# A minibinder at the surface of an avian IRF protein

The target, an IRF tryptophan pentad repeat domain-containing protein from birds: MAQGGPRRLRPWLLAQLHSGRFPGLQWDDAAQTALRIPWAHGGRSGARESAGAALCKAWAEYKGRLRPGDPPDPAGWKTRLRCALARSPEFRELRARNRLDGPSPYRVYRLLPGEESPCQST

The starting design, a 70-residue minibinder with three helices: QVFGLNEYQLERILMRLYENEDALDQFLRDYPYWIRRVREDPGDEEARRYKERYEYIIAELPKFLDRVSQ

Folding the sequences together gives this model.
């Protein structure tokens, strides 16, 4: 039966970008060819959740991997999003543009054309 | 071998976690179990070895992702 609807990373991430709910999730360039994705470090003991951690949590929630009663797992949420980006044919990391050592760390991903070609199934 | 895994075994595990979201989900849910076992009984050597193996795999996964995305 239907898989509960495909939960595709690209349309979801663009919706989050357009929502404005995640500070730092923004276009890297005026031509809108690449995204800055706020990136959580191992968090400090501060009471506030970073934008990167919040985004990773939201992705886990969207994919049904955040169940009622589950303990917080920020490292796992981050790992899930990083794997999803790495697997996706619609994203390619531009590592030279990453900024991981500042107060608002982020990774940069270029958007690639949507891919649904069956000819690549070998 | 590192924590009971040779390079080939490690790469196969990392490839599976990368390719299979359900496998990744199960792996991430299993890790807290071993943390708890070690916390509750620090003398449980089996639990400690599994916890260390999980930590090793978790540390290697980002490096693997960098390699496959080049």
């Amino acid at each position: 039966m239907a898989q509960g609807g495909p939960r595709r990373l690209r349309p979801w991430l663009l919706a989050q970008l357009h929502s404005g709910r995640f500070p730092g999730l923004q276009w890297d360039d005026a031509a809108q060819t690449a995204l800055r994705i706020p990136w959580a470090h191992g968090g400090r003991s501060g009471a506030r959740e970073s934008a990167g951690a919040a985004l990773c949590k939201a992705w886990a929630e969207y994919k049904g991997r955040l169940r009622p009663g589950d303990p917080p797992d920020p490292a796992g949420w981050k790992t899930r999003l990083r794997c999803a980006l790495a697997r996706s044919p619609e994203f390619r990391e531009l590592r030279a543009r990453n900024r991981l050592d500042g107060p608002s760390p982020y990774r940069v991903y270029r958007l690639l054309p949507g891919e649904e070609s069956p000819c690549q199934s070998t | 071998q590192v924590f009971g895994l040779n390079e080939y075994q490690l790469e196969r595990i990392l490839m599976r976690l990368y390719e299979n979201e359900d496998a990744l989900d199960q792996f991430l849910r299993d890790y807290p179990y071993w943390i708890r076992r070690v916390r509750e009984d620090p003398g449980d050597e089996e639990a400690r070895r599994y916890k260390e193996r999980y930590e090793y795999i978790i540390a290697e996964l980002p490096k693997f992702l960098d390699r496959v995305s080049q």

The site is rich in positive charge. Its helical part carries Lys63, Lys78, Arg80, Arg82, Arg87 and Arg95, along with the small residues Gly76, Cys83 and Ala86. A loop contributes Arg65, Arg67, Asp70, Pro71 and Asp73, and a strand adds Arg92 and Glu93.

All structures and binding outcomes here come from computation, not experiment. Each mutant is compared with the template, the best design up to that point. Changes are always made in the binder, and the target's residues are labelled as such.

## 1. Leu17 to Gln, Tyr18 to Gln, Asp25 to Gln

In helix 1, Leu17 grazes target Arg87, while Tyr18 rests against target Ala86 and Arg87. Asp25, in helix 2, forms salt bridges with target Arg65 and Arg80.

The mutant is predicted to bind far worse and cannot be placed reliably on the target. Glutamine offers neither an aromatic face nor a negative charge, so lost packing and lost ion pairs may both contribute.

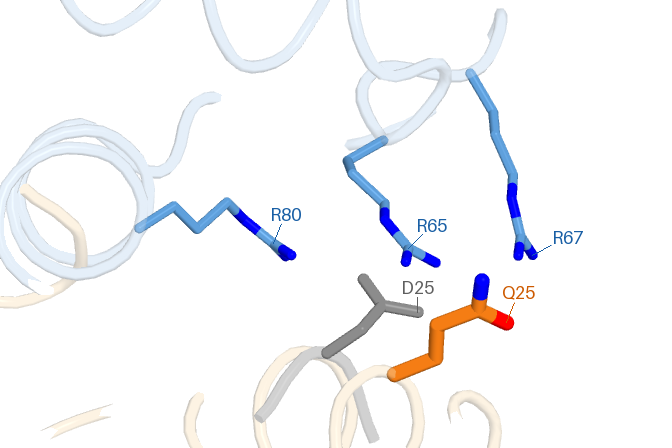
Asp25 to Gln, overlaid on the template's pose near target Arg65, Arg67 and Arg80, with the old side chain gray, the new one orange and target residues blue. The close-ups each come from a single predicted structure, whose polar contacts are dashed; the text follows the consensus of the predictions, so the two can differ.

## 2. Glu19 to Phe, Arg29 to Asn

Glu19, in helix 1, only skims target Arg87. Arg29, in helix 2, hydrogen-bonds to the backbone of target Arg65 and pairs with target Asp70, though it also lies near the like charges of target Arg67 and Arg80.

This pair ranks lower, and its position on the target is uncertain. Asparagine may be too short to reach the loop as arginine does, but Phe19 could share the blame.

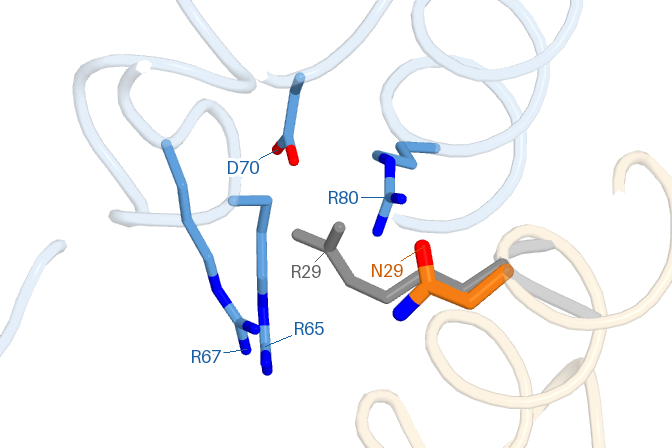
Arg29 to Asn, overlaid on the template's pose beside target Arg65, Arg67, Asp70 and Arg80.

## 3. Tyr18 to Ile, Leu61 to Glu

Tyr18 covers target Ala86 and Arg87, and its backbone hydrogen-bonds to that arginine. Leu61, in helix 3, lightly contacts target Thr79 and Cys83.

The changes are predicted to be strongly deleterious, leaving no dependable model of the complex. Isoleucine may be a poor substitute for a flat ring, and glutamate brings charge to a largely nonpolar contact.

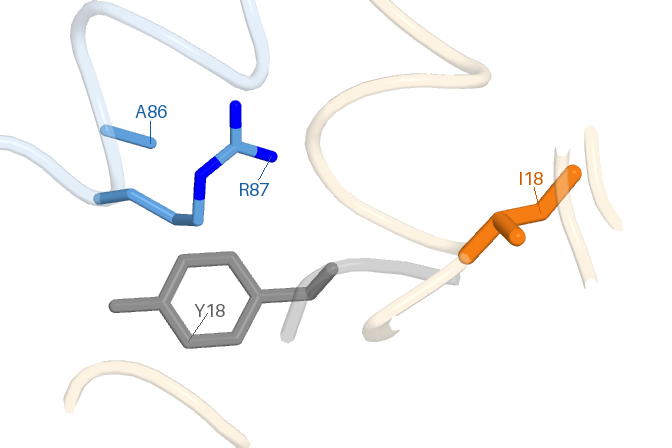
Tyr18 to Ile, overlaid on the template's pose at target Ala86 and Arg87.

## 4. Leu65 to Ile, Asp66 to Glu

Both positions lie in helix 3. Leu65 sits against target Arg82, Cys83 and Ala86. Asp66 forms salt bridges with target Arg82 and Arg95, close to target Glu93.

Predicted binding is worse, and the new contacts cannot be assigned with confidence. Both changes preserve chemical character, which suggests that shape matters at one or both positions: isoleucine branches nearer the backbone, and glutamate is one carbon longer.

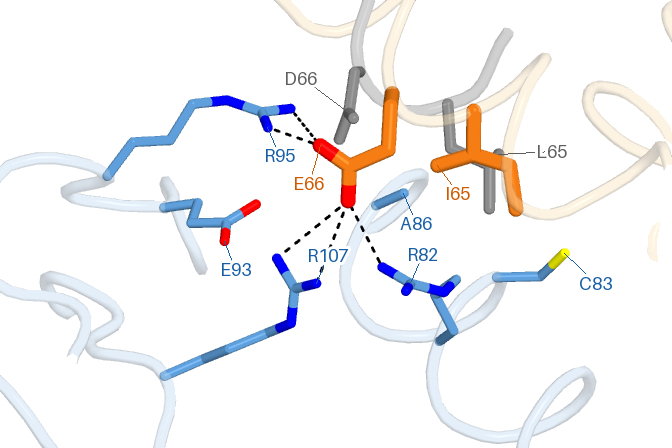
Leu65 to Ile and Asp66 to Glu, with target Arg82, Cys83, Ala86, Glu93, Arg95 and Arg107.

## 5. Glu19 to Asp, Glu21 to Leu, Leu65 to Asn

Glu19 is marginal to the interface, near target Arg87. Glu21, in helix 2, pairs with target Lys63, and Leu65 covers the patch around target Cys83.

The mutant ranks far lower, with no well-defined binding mode. It removes an ion pair and makes a hydrophobic contact polar, and either could account for the decline.

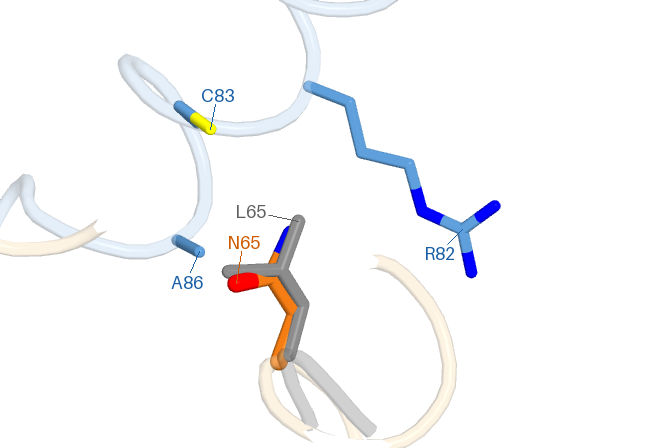
Leu65 to Asn, overlaid on the template's pose against target Arg82, Cys83 and Ala86.

## 6. Tyr18 to Glu, Asp22 to Trp, Gln70 to Phe

Tyr18 lies against target Ala86 and Arg87, and Asp22, in helix 2, forms a salt bridge with target Arg65. Gln70, the binder's last residue, brushes target Arg95.

Much worse binding is predicted, and the modelled placement is unreliable. An acid near an arginine looks attractive, but Glu18 may not make up for the missing ring. The two new aromatic residues could also be responsible.

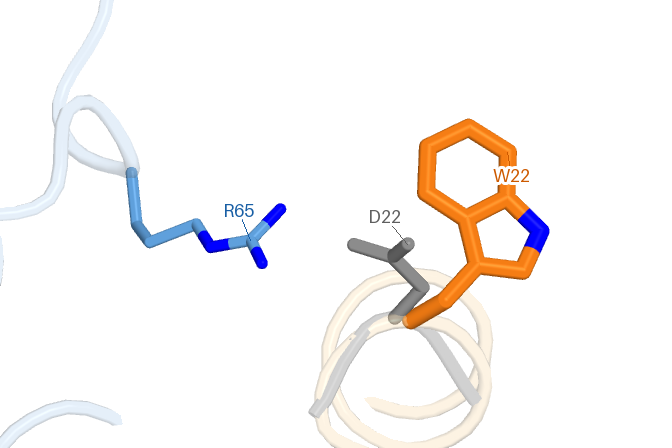
Asp22 to Trp, overlaid on the template's pose next to target Arg65.

## 7. Glu7 to Asp, Gln26 to Glu, Pro62 to Lys

Neither Glu7 in helix 1 nor Gln26 in helix 2 makes lasting contact with the target. Pro62, within helix 3, just reaches target Arg82.

The combination is predicted to be strongly beneficial and becomes the template. Asp7 and Glu26 still have no regular partner, and Lys62 lies near the like charge of target Lys78, so their own contacts do not explain the gain.

Elsewhere, binder Tyr31 and Pro32 now meet target Asp73 and Asp70, respectively. Arg29 exchanges its hydrogen bond to target Arg65 for one from its own backbone to target Arg67. The Asp22 salt bridge is lost, as is the packing of Tyr18 against target Arg87. Removing a proline may regularize helix 3, and Glu26 may suit the positive surface, but neither is tested alone.

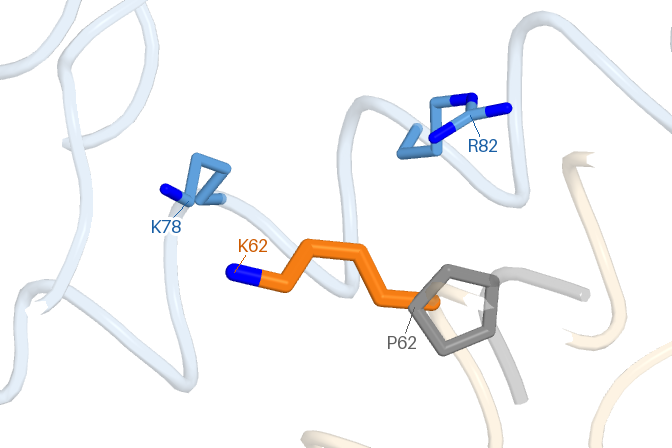
Pro62 to Lys, with target Lys78 and Arg82.

## 8. Arg29 to Tyr, Asp66 to Pro

In this template, the backbone of Arg29 hydrogen-bonds to target Arg67. Asp66 pairs with target Arg82 and makes a backbone hydrogen bond to target Arg95.

This mutant ranks far lower and has no trustworthy docked structure. Proline removes the charge and may distort helix 3, though the effect of Tyr29 cannot be separated out.

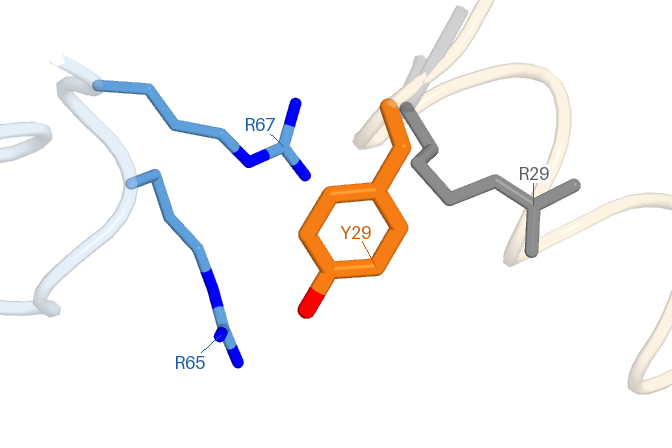
Arg29 to Tyr, overlaid on the template's pose near target Arg65 and Arg67.

## 9. Gln1 to Asp, Arg29 to Asn

Gln1, at the binder's amino terminus, has no regular partner on the target. Arg29 holds target Arg67 through its backbone.

The prediction is for far worse binding, with the pose left unresolved. All three mutants that replace Arg29 decline, which suggests that its side chain helps position this region, although a second change is always present.

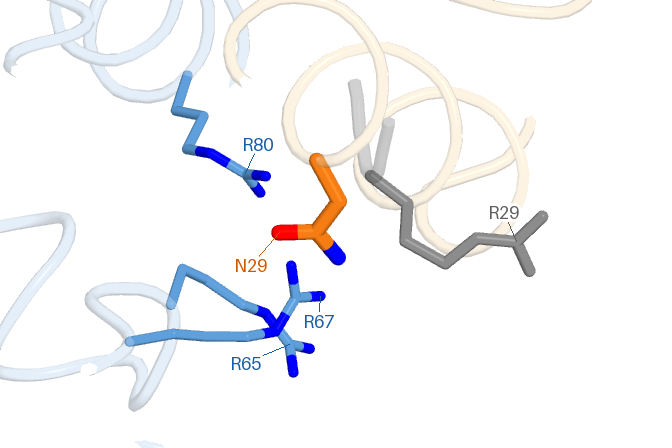
Arg29 to Asn, overlaid on the template's pose by target Arg65, Arg67 and Arg80.

## 10. Leu61 to Glu

In the current template, Leu61 sits directly against target Cys83.

This single change is predicted to be strongly deleterious, and no convincing complex emerges. Burying a carboxylate beside the cysteine is probably costly, and the leucine may also support the binder's own core. Even on a positive target, added negative charge has to be in a suitable place.

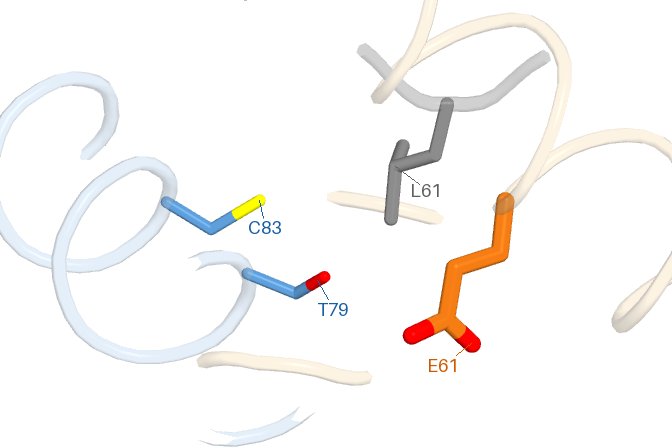
Leu61 to Glu, with target Thr79 and Cys83.

## 11. Ile13 to Leu

Ile13 lies in helix 1 and does not consistently touch the target.

The mutant is predicted to bind better and is carried forward as the template. Leu13 also stays out of the interface, so the effect is presumably indirect. Leucine favors helices more than isoleucine does and may fit better within the bundle.

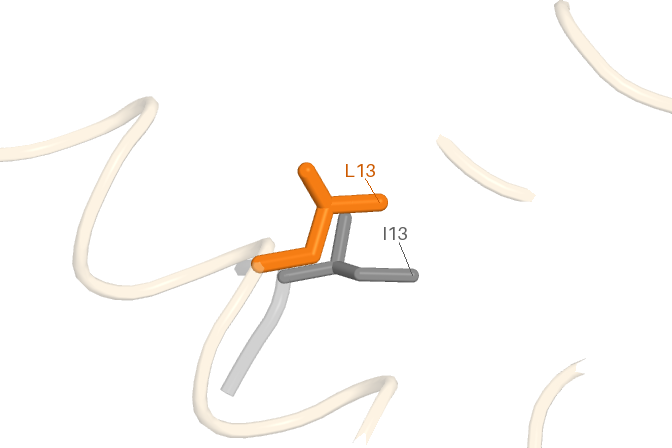
Ile13 to Leu, with no target residue near enough to be drawn.

## 12. Glu21 to Gly

Glu21 forms a salt bridge with target Lys63 and also leans against target Arg87.

On its own, this change ranks far lower, and the binder's placement becomes uncertain. Glycine cannot make either side-chain contact and may loosen helix 2. The Leu21 of mutant 5 also lacks the charge, consistent with a role for the ion pair.

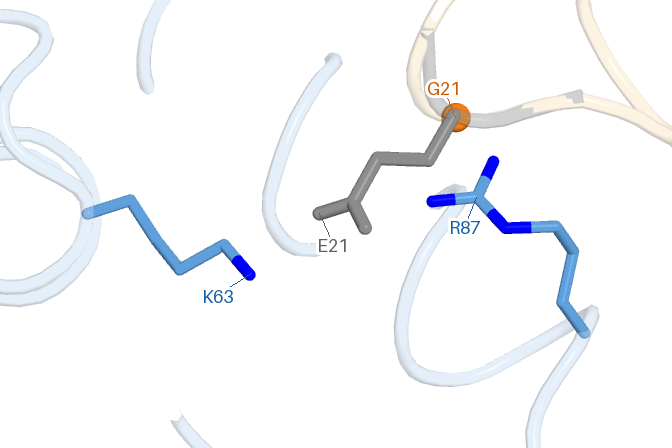
Glu21 to Gly, overlaid on the template's pose beside target Lys63 and Arg87.

## 13. Val2 to Ala, Glu26 to Gln, Glu52 to Arg

Val2 is in the opening loop, Glu26 in helix 2 and Glu52 in helix 3. None maintains a contact with the target.

Together the changes are predicted to be highly deleterious. The new residues also lack stable partners, but the interface shifts. Binder Leu28 leaves target Gly76, and Pro32 leaves target Asp70. Arg29 loses its backbone bond to target Arg67 and sits near the like charges of target Arg65 and Arg67, while Glu19 gains a backbone bond to target Arg87.

Two of the lost contacts first appeared alongside Glu26, hinting that this acid helps indirectly. The mutant is also more positive overall, which may disfavor approach to this site.

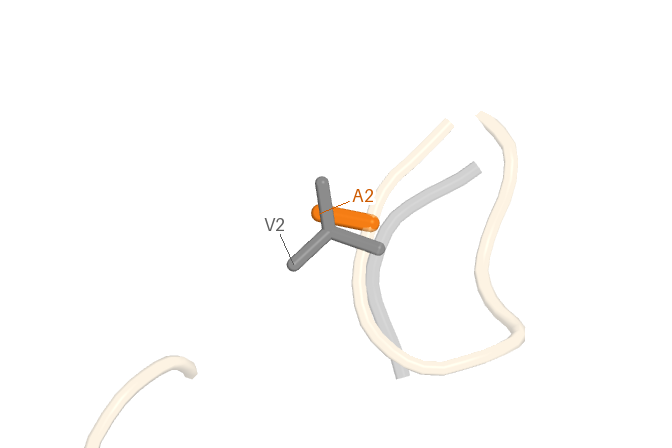
Val2 to Ala, with no target residue close enough to appear.

## 14. Tyr18 to Gln, Gln70 to Glu

Tyr18 rests on target Ala86 and keeps its backbone bond to target Arg87. Gln70 makes only glancing contact with target Arg95.

The pair ranks far lower, without a reliable bound arrangement. Every mutant lacking Tyr18 has fallen sharply, whether it carries Gln, Ile or Glu there. The ring is the likely common factor, though it is never replaced alone.

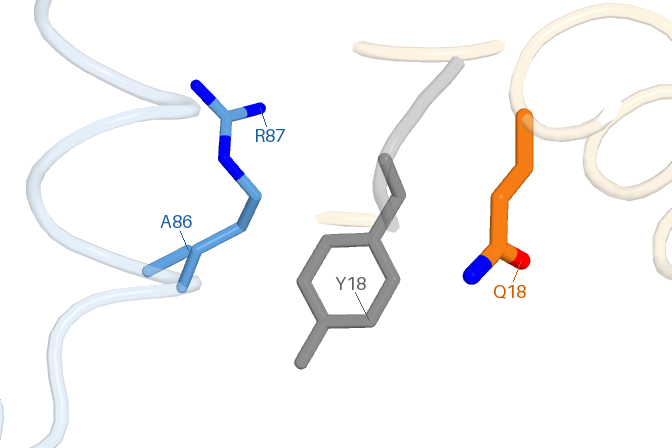
Tyr18 to Gln, overlaid on the template's pose at target Ala86 and Arg87.

## 15. Leu17 to Met, Asp25 to Ser, Arg39 to Ala

Leu17 grazes target Arg87, and Arg39, in helix 2, brushes target Pro71. Asp25 bridges target Arg65 and Arg80.

Binding is predicted to be far worse, and the new contacts are indeterminate. Serine, like the earlier glutamine, cannot balance two arginines. That makes Asp25 the leading suspect, although Leu17 changes in both mutants too.

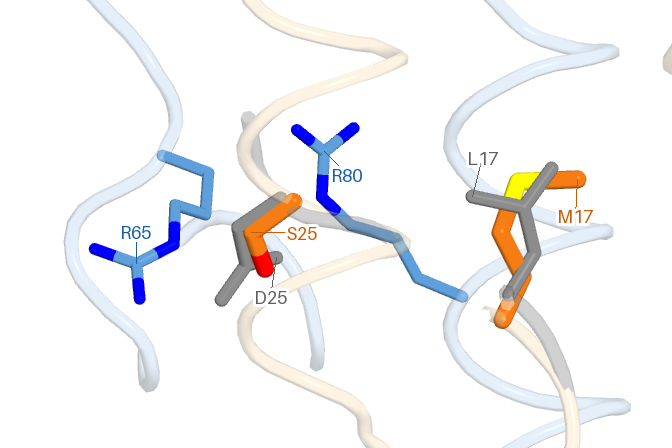
Asp25 to Ser and Leu17 to Met, overlaid on the template's pose, with target Arg65 and Arg80.

## 16. Glu19 to Lys, Gln70 to Asn

Both residues are peripheral: Glu19 skims target Arg87, and Gln70 skims target Arg95.

The mutant ranks higher and becomes the template. Lys19 remains only lightly engaged with target Arg87, whereas Asn70 lies against target Arg92 and hydrogen-bonds to the backbone of target Glu93. Binder Lys62 is again close to target Lys78. The shorter amide may fit the target's strand better, but the credit cannot be divided between the two changes.

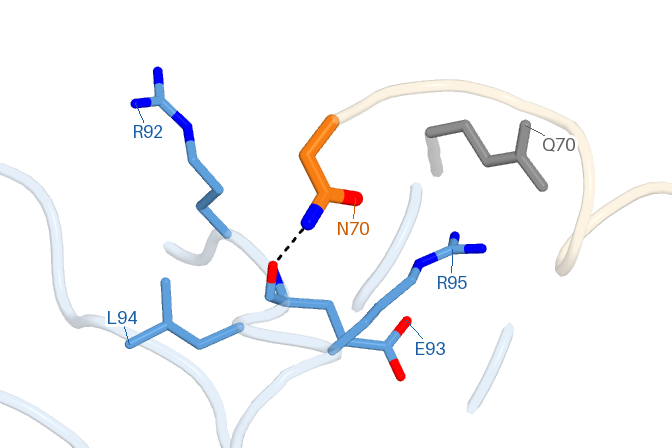
Gln70 to Asn, with the previous binder overlaid on the new pose beside target Arg92, Glu93, Leu94 and Arg95.

## The final design and what the target favors

Mutant 16 is the best design overall, ranking far higher than the start with a confidently modelled interface. It carries Glu7 to Asp, Ile13 to Leu, Glu19 to Lys, Gln26 to Glu, Pro62 to Lys and Gln70 to Asn.

Its sequence: QVFGLNDYQLERLLMRLYKNEDALDEFLRDYPYWIRRVREDPGDEEARRYKERYEYIIAELKKFLDRVSN

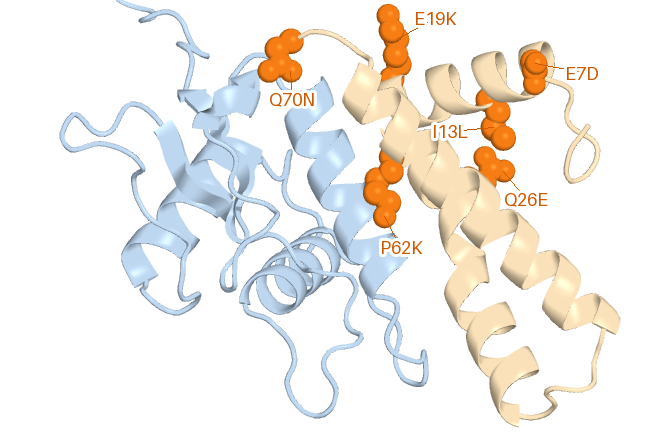
The final complex, with the target pale blue, the binder pale orange and side chains that differ from the start as orange spheres.

The predictions favor acids placed against specific positive partners: binder Glu21 at target Lys63, Asp25 between target Arg65 and Arg80, and Asp66 at target Arg82. They also favor hydrophobic cover for the target's small helical residues, with Leu24, Leu61 and Leu65 around Cys83, Leu28 over Gly76 and the ring of Tyr18 on Ala86. Of these positions, only Glu21 and Leu61 are tested by single changes.

At the edges, the favored design keeps Arg29 beside target Arg67 and lays Tyr31, Pro32, Ile35 and Arg36 along the target loop from Asp70 to Asp73. It ends in a short amide, Asn70, against the target's strand. Behind the interface, the predictions prefer leucine at position 13 and, less certainly, an acid at 26 and no proline at 62.

They disfavor neutralizing the paired acids, putting charged or polar residues against target Cys83, and replacing Tyr18 or Arg29. Even conservative changes at binder positions 65 and 66, made together, are predicted to weaken binding.